Student: The target is a colicin D C-terminal domain-containing protein from Cyanobacteriota: MILISERQLQKKFKHAADFGISGDYNLQTATAFAANIKAHVQQVRVQVISGTYRTQPVTHHFDPKTNLDVIVDKTDNYISGWRLNSFQVQAVITTGKLGGG

The starting design is an 88-residue minibinder: QREANLSEAERREAAANAEFERRLLPKFPEMVKEVKADYEKKGKSGLQPPSEEEMRSFIRDFLVANPGASDEQVMAVFRAAFKGDGDD

Folding the sequences together gives this model.
């Protein structure tokens, strides 16, 4: 189970469209965004990859079908996530490193 | 100079090292400098930049997994891994 703070959810709402959420940040869209992030990490096909994001130790929850990555820290707090481009995908699946080591 | 008793994995790693030396070694100092400059510019307090060995090992491991990768692809993936221009 991952933890999603309201502050982090709002800060990263710029990625909500990748997760199927459109429109401005409000209670309804925030609730839907958080639900879709949680649903993403529960999918059986998601690859759980231990690595880093901006030098912070993280777990990548990477979906190879959509190239969506949901990034959580080692205490299961939601950090960020978006649809990776092909170079970012290769960095994550090869080494687990993204955005700074 | 190497005996033919190397394992398949050892032969692939040696080939990847040779490709790194031939193709990317001339560019590697600039790649390292770019990453170190990114760490300094962004003021990543309390964090050490990746070592040169970490960066070299990444390129080698990537070439083992992707032997046909172009120099451009190798450099783009390296930047995705080591520079702080993630999603944000």

Where do they meet?

Tutor: The binder's third helix lies against target Phe87, Gln90 and Ala91, and forms backbone hydrogen bonds with the target's tail, Gly99 to Gly101. Binder Tyr39 and Leu47 meet target Thr55, while the binder's acidic end reaches target Lys12, Tyr53 and Trp82. These structures, and every effect on binding, are computed rather than measured. Each variant mutates the template, meaning the best binder so far.

Student: Would dropping Val77Gln from the panel mean missing a better binder?

Tutor: No, predicted binding declines. Val77 sits against target Phe87, Gln90 and Ala91, and a polar amide probably suits that largely nonpolar patch poorly. The variant cannot be placed reliably, so its contacts are unknown.

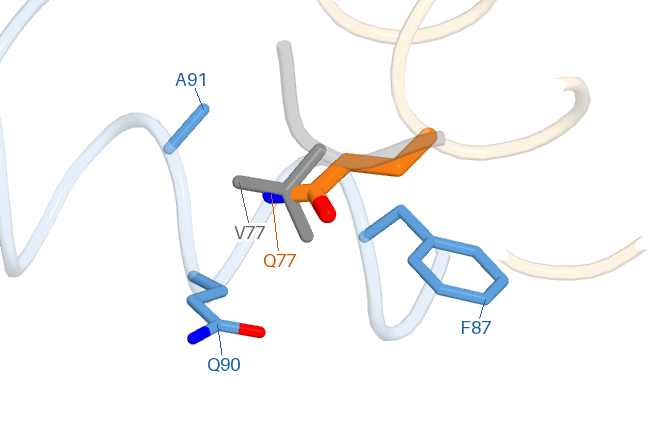
Val77Gln beside target Phe87, Gln90 and Ala91, with the old side chain gray, the new one orange and target residues blue. Throughout, dashed lines are the polar contacts of just the one model drawn; the text follows the consensus of the predictions, so the two can differ.

Student: How does Val77Trp affect recognition of the target?

Tutor: Recognition is predicted to suffer, again without a dependable binding mode. Tryptophan is hydrophobic but much larger than valine, which suggests that size matters here too.

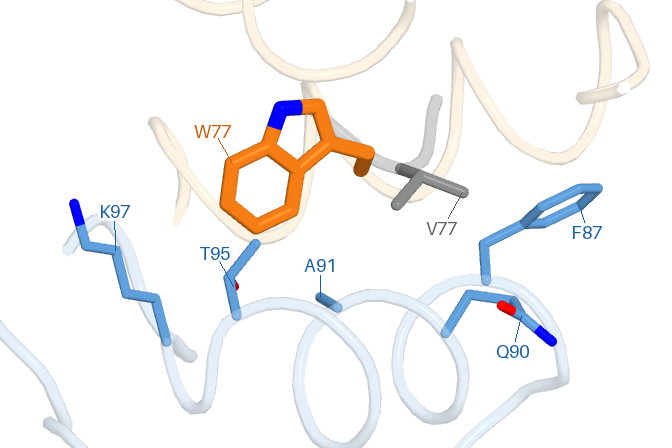
Val77Trp with target Phe87, Gln90, Ala91, Thr95 and Lys97.

Student: Would Ala76Arg make a stronger or weaker binder?

Tutor: Neither; the prediction is comparable, so the template stays. Both side chains rest on target Phe87, and the added charge finds no evident partner.

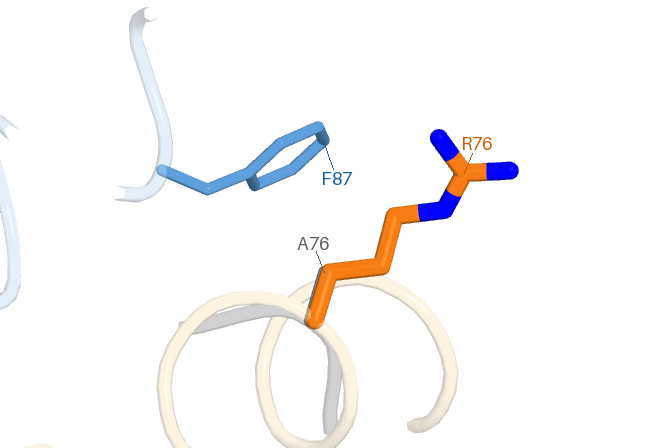
Ala76Arg beside target Phe87.

Student: Would Gln73Phe be expected to raise or lower binding?

Tutor: Raise it, according to the prediction, and it joins the template. Glutamine only grazes target Phe87, whereas phenylalanine lies against both Phe87 and Gln90, plausibly extending the nonpolar contact along the helix.

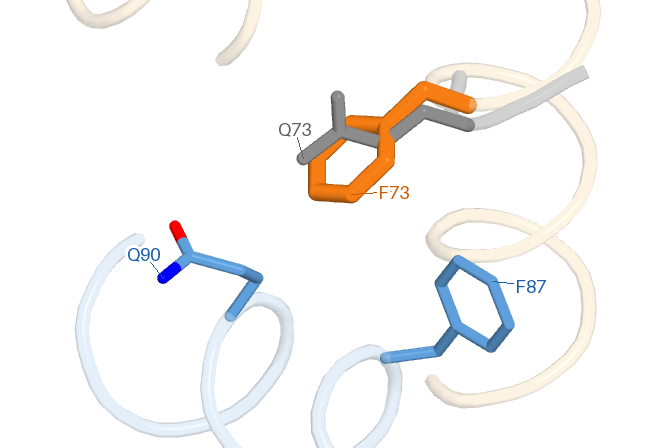
Gln73Phe with target Phe87 and Gln90.

Student: Is Asp38Leu/Phe58Tyr/Ala81Leu an upgrade or a downgrade?

Tutor: A large predicted downgrade, with no reliable placement. In the template, Asp38 makes no lasting contact, Phe58 meets target Thr95, and Ala81 meets target Lys97. Extra bulk at either contact could interfere, but this variant cannot separate the three mutations.

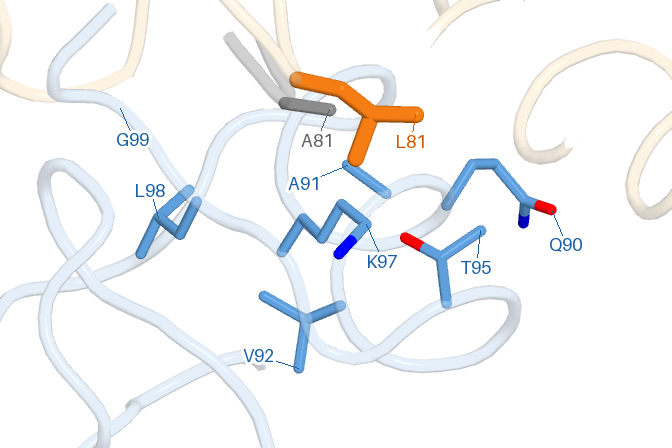
Ala81Leu laid onto the earlier design's pose, near target Ala91, Thr95 and Lys97.

Student: Would dropping Ala76Lys/Lys83Met/Asp87Asn mean missing a better binder?

Tutor: Yes, it is predicted to bind better and becomes the template. Lys76 stays on target Phe87, and Met83 makes a backbone hydrogen bond with target Gly100. Asn87 keeps target Trp82 but trades several polar contacts for a hydrogen bond to target Gln88. Binder Asp88 takes over the bonds to target Lys14 and His15. No single mutation can be credited.

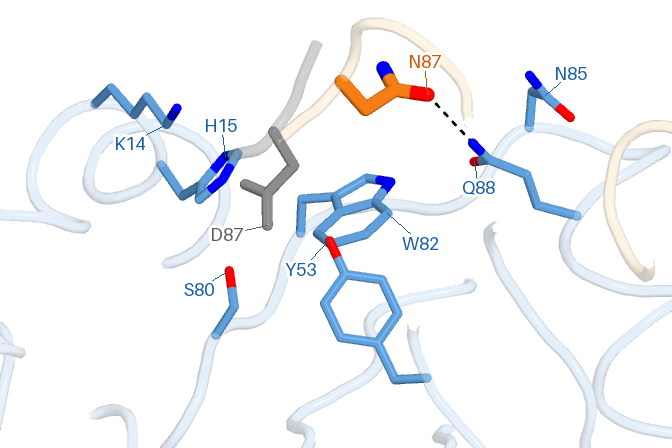
Asp87Asn among target Lys14, His15, Tyr53, Ser80, Trp82 and Gln88.

Student: What does Gly84Asp do to recognition?

Tutor: Modelled recognition improves, and the mutation is carried forward. Glycine merely brushes the target's tail, while aspartate forms a salt bridge with target Arg54. A negative charge in this binder loop seems to complement that arginine.

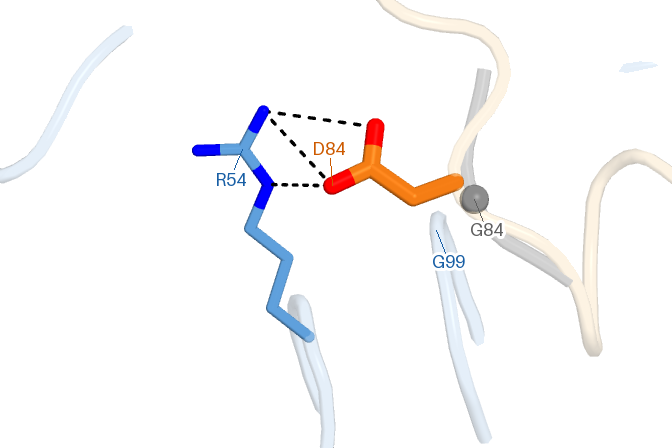
Gly84Asp with target Arg54 and Gly99.

Student: Is the binder stronger or weaker with Leu47Asn?

Tutor: Far weaker in the prediction, which finds no trustworthy arrangement of the complex. Leu47 leans on target Thr55 from a binder loop. Asparagine is similar in size but polar, so the loop may lose a hydrophobic anchor.

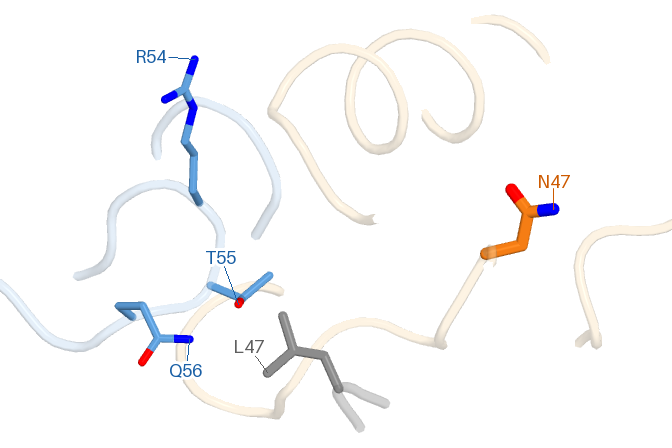
Leu47Asn laid onto the earlier design's pose, beside target Arg54, Thr55 and Gln56.

Student: Should Ala81Leu alone raise or lower binding?

Tutor: It is expected to lower it sharply. Leucine keeps target Lys97 and adds Ala91 and Thr95, but binder Glu54 and Phe82 lose their contacts with that lysine, and Asp84 cedes its salt bridge to binder Asp85. The larger side chain apparently gains contacts at its neighbours' expense.

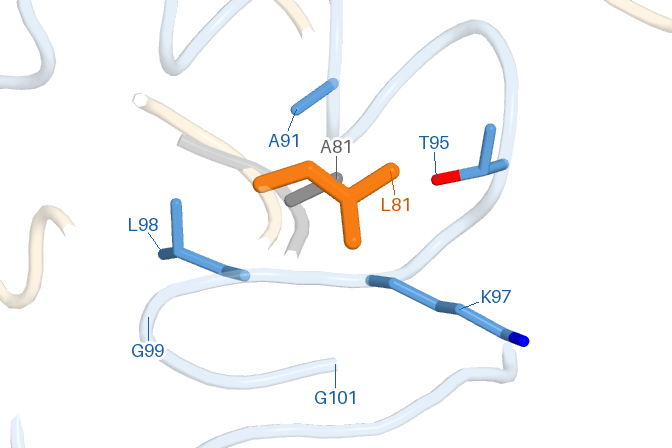
Ala81Leu with target Ala91, Thr95, Lys97 and Gly99.

Student: Is Leu24Phe/Lys36Arg/Lys44Leu an upgrade or a downgrade?

Tutor: A large predicted upgrade, and the new template. Positions 24 and 36 have no persistent target contact before or after. Lys44 has none either, but Leu44 settles against target Arg54, perhaps because it can cover the arginine's carbon chain without charge repulsion. Binder Tyr39 gains a hydrogen bond to that arginine's backbone, and binder Gln48 and Pro50 engage target Thr55. Any of the three mutations may contribute.

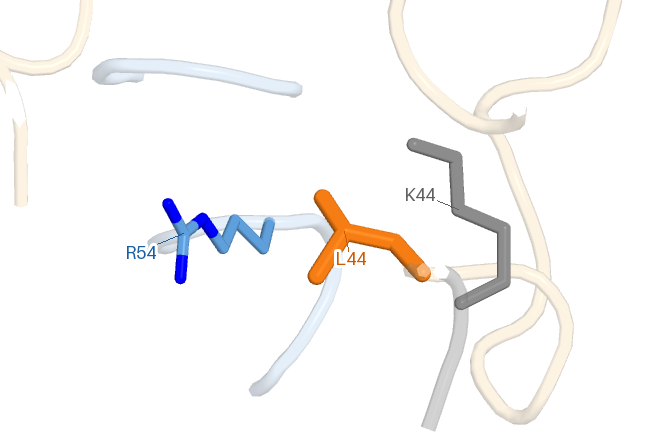
Lys44Leu beside target Arg54, with the old binder laid onto the new pose.

Student: Would I miss a better binder by dropping Val77Ala?

Tutor: No, computed binding falls steeply. Valine fits against target Gln90 and Ala91, while alanine hardly reaches that helix. Taken with glutamine and tryptophan, this suggests the position needs a medium-sized nonpolar side chain.

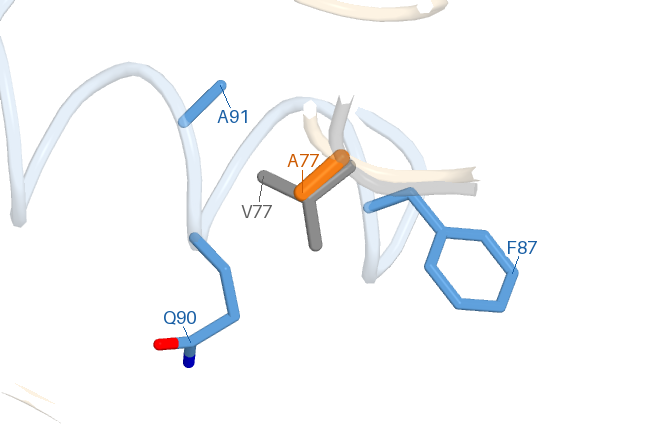
Val77Ala with target Phe87, Gln90 and Ala91.

Student: How does recognition respond to Leu44Glu/Pro49Asn/Phe73Glu?

Tutor: It is predicted to suffer badly, even though Glu44 forms a salt bridge with target Arg54. Glu73 gives up most of the contact with target Phe87, Asn49 only skims target Gly101, and binder Tyr39 loses its hydrogen bonds to the target's backbone. One new charge pair apparently cannot offset the rest.

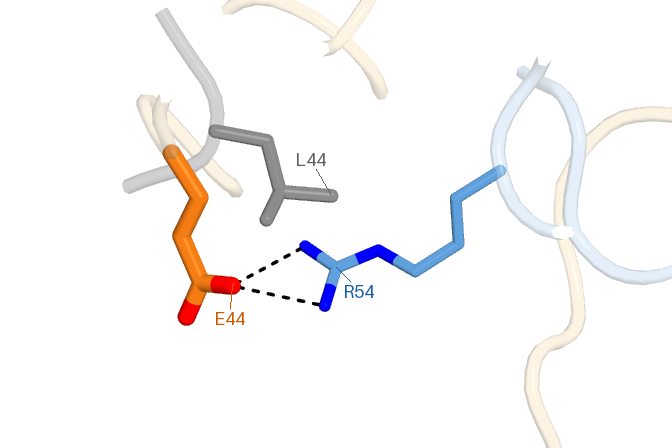
Leu44Glu beside target Arg54.

Student: Would Pro49Asn by itself give a stronger or weaker binder?

Tutor: A much weaker one, as modelled. Proline scarcely touches target Thr55, yet with asparagine the neighbouring Gln48 and Pro50 both lose that threonine. Proline's rigidity probably shapes the binder loop so that they can reach it.

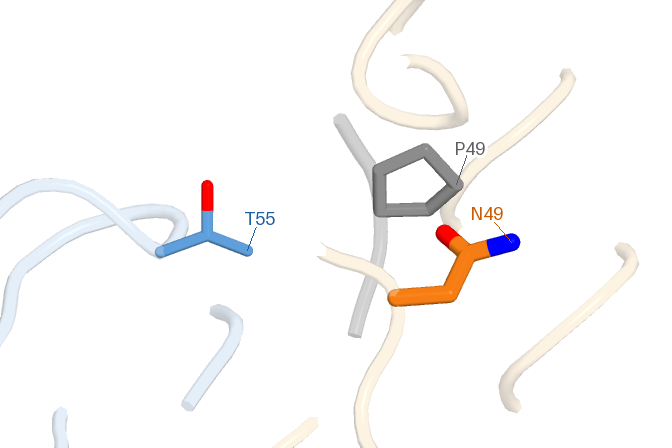
Pro49Asn near target Thr55.

Student: Would Ala81Ser/Phe82Val/Asp84Ala raise or lower binding?

Tutor: Lower it greatly, the prediction says. Positions 81 and 82 both let go of target Lys97 and Gly101, and position 84 loses its charge and switches its backbone hydrogen bond from target Gln88 to Arg54. The whole binder shifts, so the loss is hard to assign.

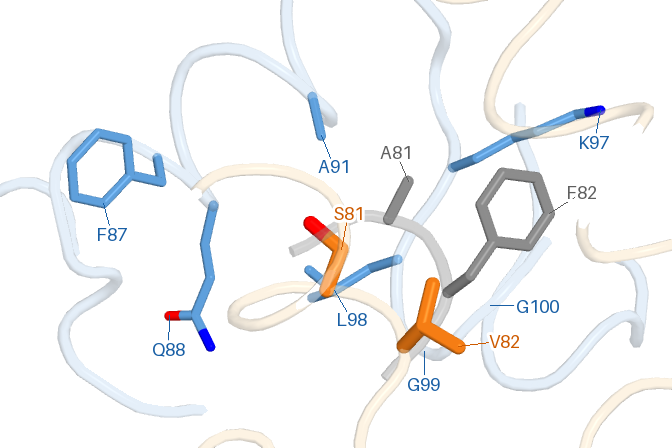
Ala81Ser/Phe82Val near target Phe87, Ala91, Lys97, Gly99 and Gly100.

Student: Is Lys76Ala/Met83Lys/Asp84Gly an upgrade or a downgrade?

Tutor: A large computed downgrade. All three restore starting residues, and contacts at 76 and 83 hardly change. Gly84 loses the bond to target Gln88, and binder Asp85 loses its salt bridge with target Arg54. That fits the earlier gain from Asp84, without isolating it.

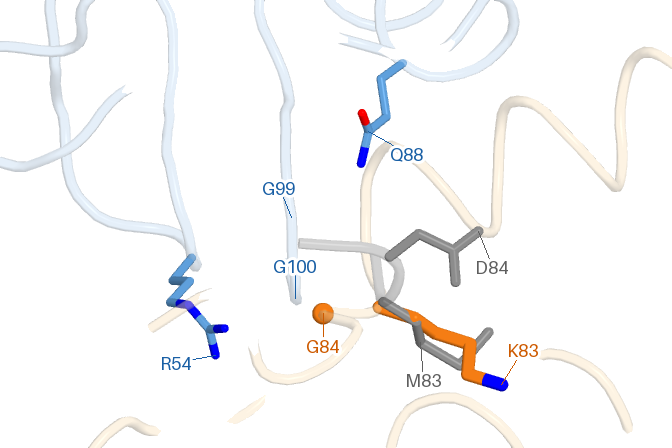
Asp84Gly/Met83Lys with target Arg54, Gln88, Gly99 and Gly100.

Student: Would leaving out Phe73Glu/Asp85Asn/Asp88His cost me a better binder?

Tutor: No, predicted binding declines heavily. Glu73 barely reaches target Phe87, and Asn85 loses the bridge to target Arg54. His88 still touches the target but lacks aspartate's salt bridges to Lys12 and Arg54 there. Both lost aromatic packing and lost charge pairing may matter.

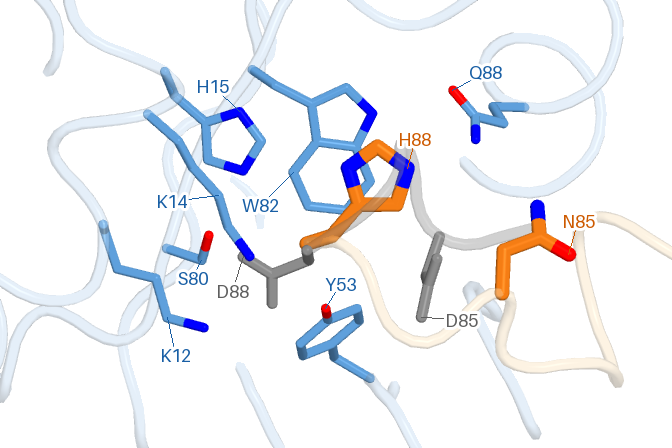
Asp88His/Asp85Asn near target Lys12, His15, Tyr53, Ser80 and Trp82.

Student: What is the effect of Leu44Met/Phe82Met/Asp88Thr on recognition?

Tutor: Modelled recognition suffers greatly, and the binder moves. Met44 only brushes target Arg54, Met82 leaves target Lys97, and Thr88 keeps none of aspartate's contacts. Methionine is hydrophobic too, so shape may count, though losing Asp88 could explain much of the decline.

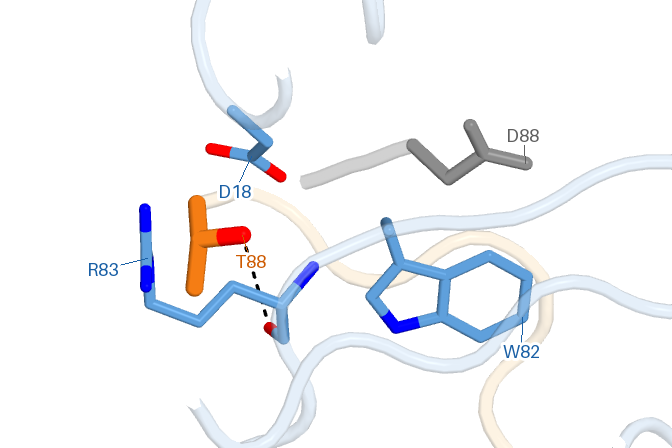
Asp88Thr near target Asp18, Trp82 and Arg83, with the old binder laid onto the new pose.

Student: Does Asp84His make the binder stronger or weaker?

Tutor: Far weaker, by prediction. Histidine lies against target Arg54 and hydrogen-bonds to it, but binder Tyr39 and Leu44 lose their hold on that residue. The ring may displace better partners while also removing a helpful negative charge.

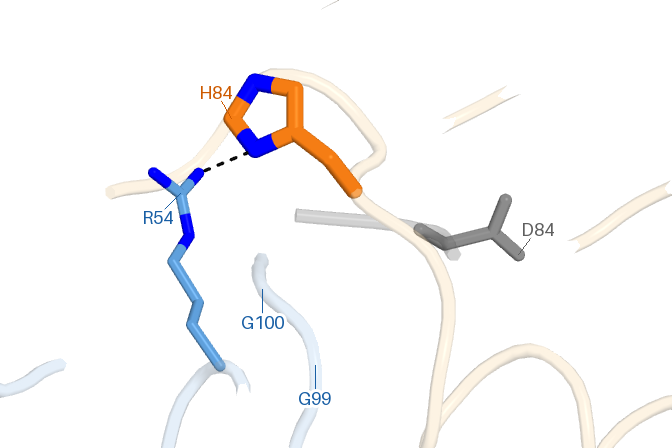
Asp84His with target Arg54, Gly99 and Gly100, the old binder laid onto the new pose.

Student: Which design comes out best overall?

Tutor: The template carrying Leu24Phe/Lys36Arg/Lys44Leu/Gln73Phe/Ala76Lys/Lys83Met/Gly84Asp/Asp87Asn. It is predicted to bind far better than the start, with a confidently modelled interface. Its sequence is: QREANLSEAERREAAANAEFERRFLPKFPEMVKEVRADYEKKGLSGLQPPSEEEMRSFIRDFLVANPGASDEFVMKVFRAAFMDDGND

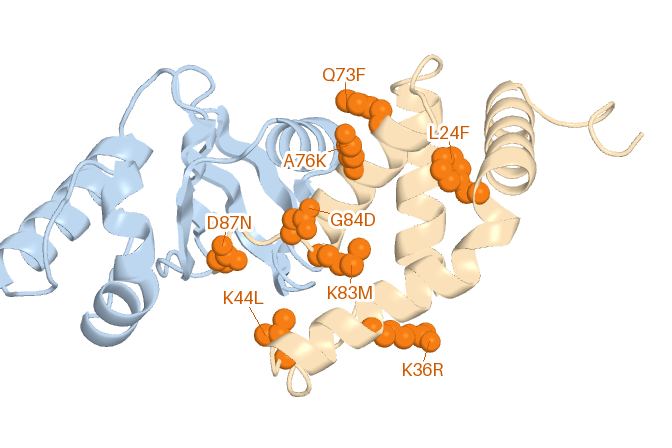
The final complex, with the target pale blue, the binder pale orange and side chains that differ from the start as orange spheres.

Student: So what does this target want from a binder?

Tutor: Along the target helix bearing Phe87 and Ala91, the predictions favor closely fitted nonpolar side chains: an aromatic ring at binder position 73 and valine at 77. Beside them, a small Ala81 and its neighbour Phe82 meet target Lys97 and hydrogen-bond through their backbones to the glycine tail.

Around target Arg54 and Thr55, they favor binder Tyr39 and a loop with leucines at 44 and 47 and proline at 49. They also favor acidic residues at binder positions 84, 85 and 88, the latter two pairing with target Arg54, and Asp88 with target Lys12 as well. The evidence for 44, 82, 85 and 88 comes only from contacts and combined mutations, and for Tyr39 from contacts alone.

The predictions argue against enlarging 81, making 77 polar, much larger or smaller, putting asparagine at 47 or 49, and removing the charge at 84. A new contact is of doubtful value when it costs the neighbouring residues theirs.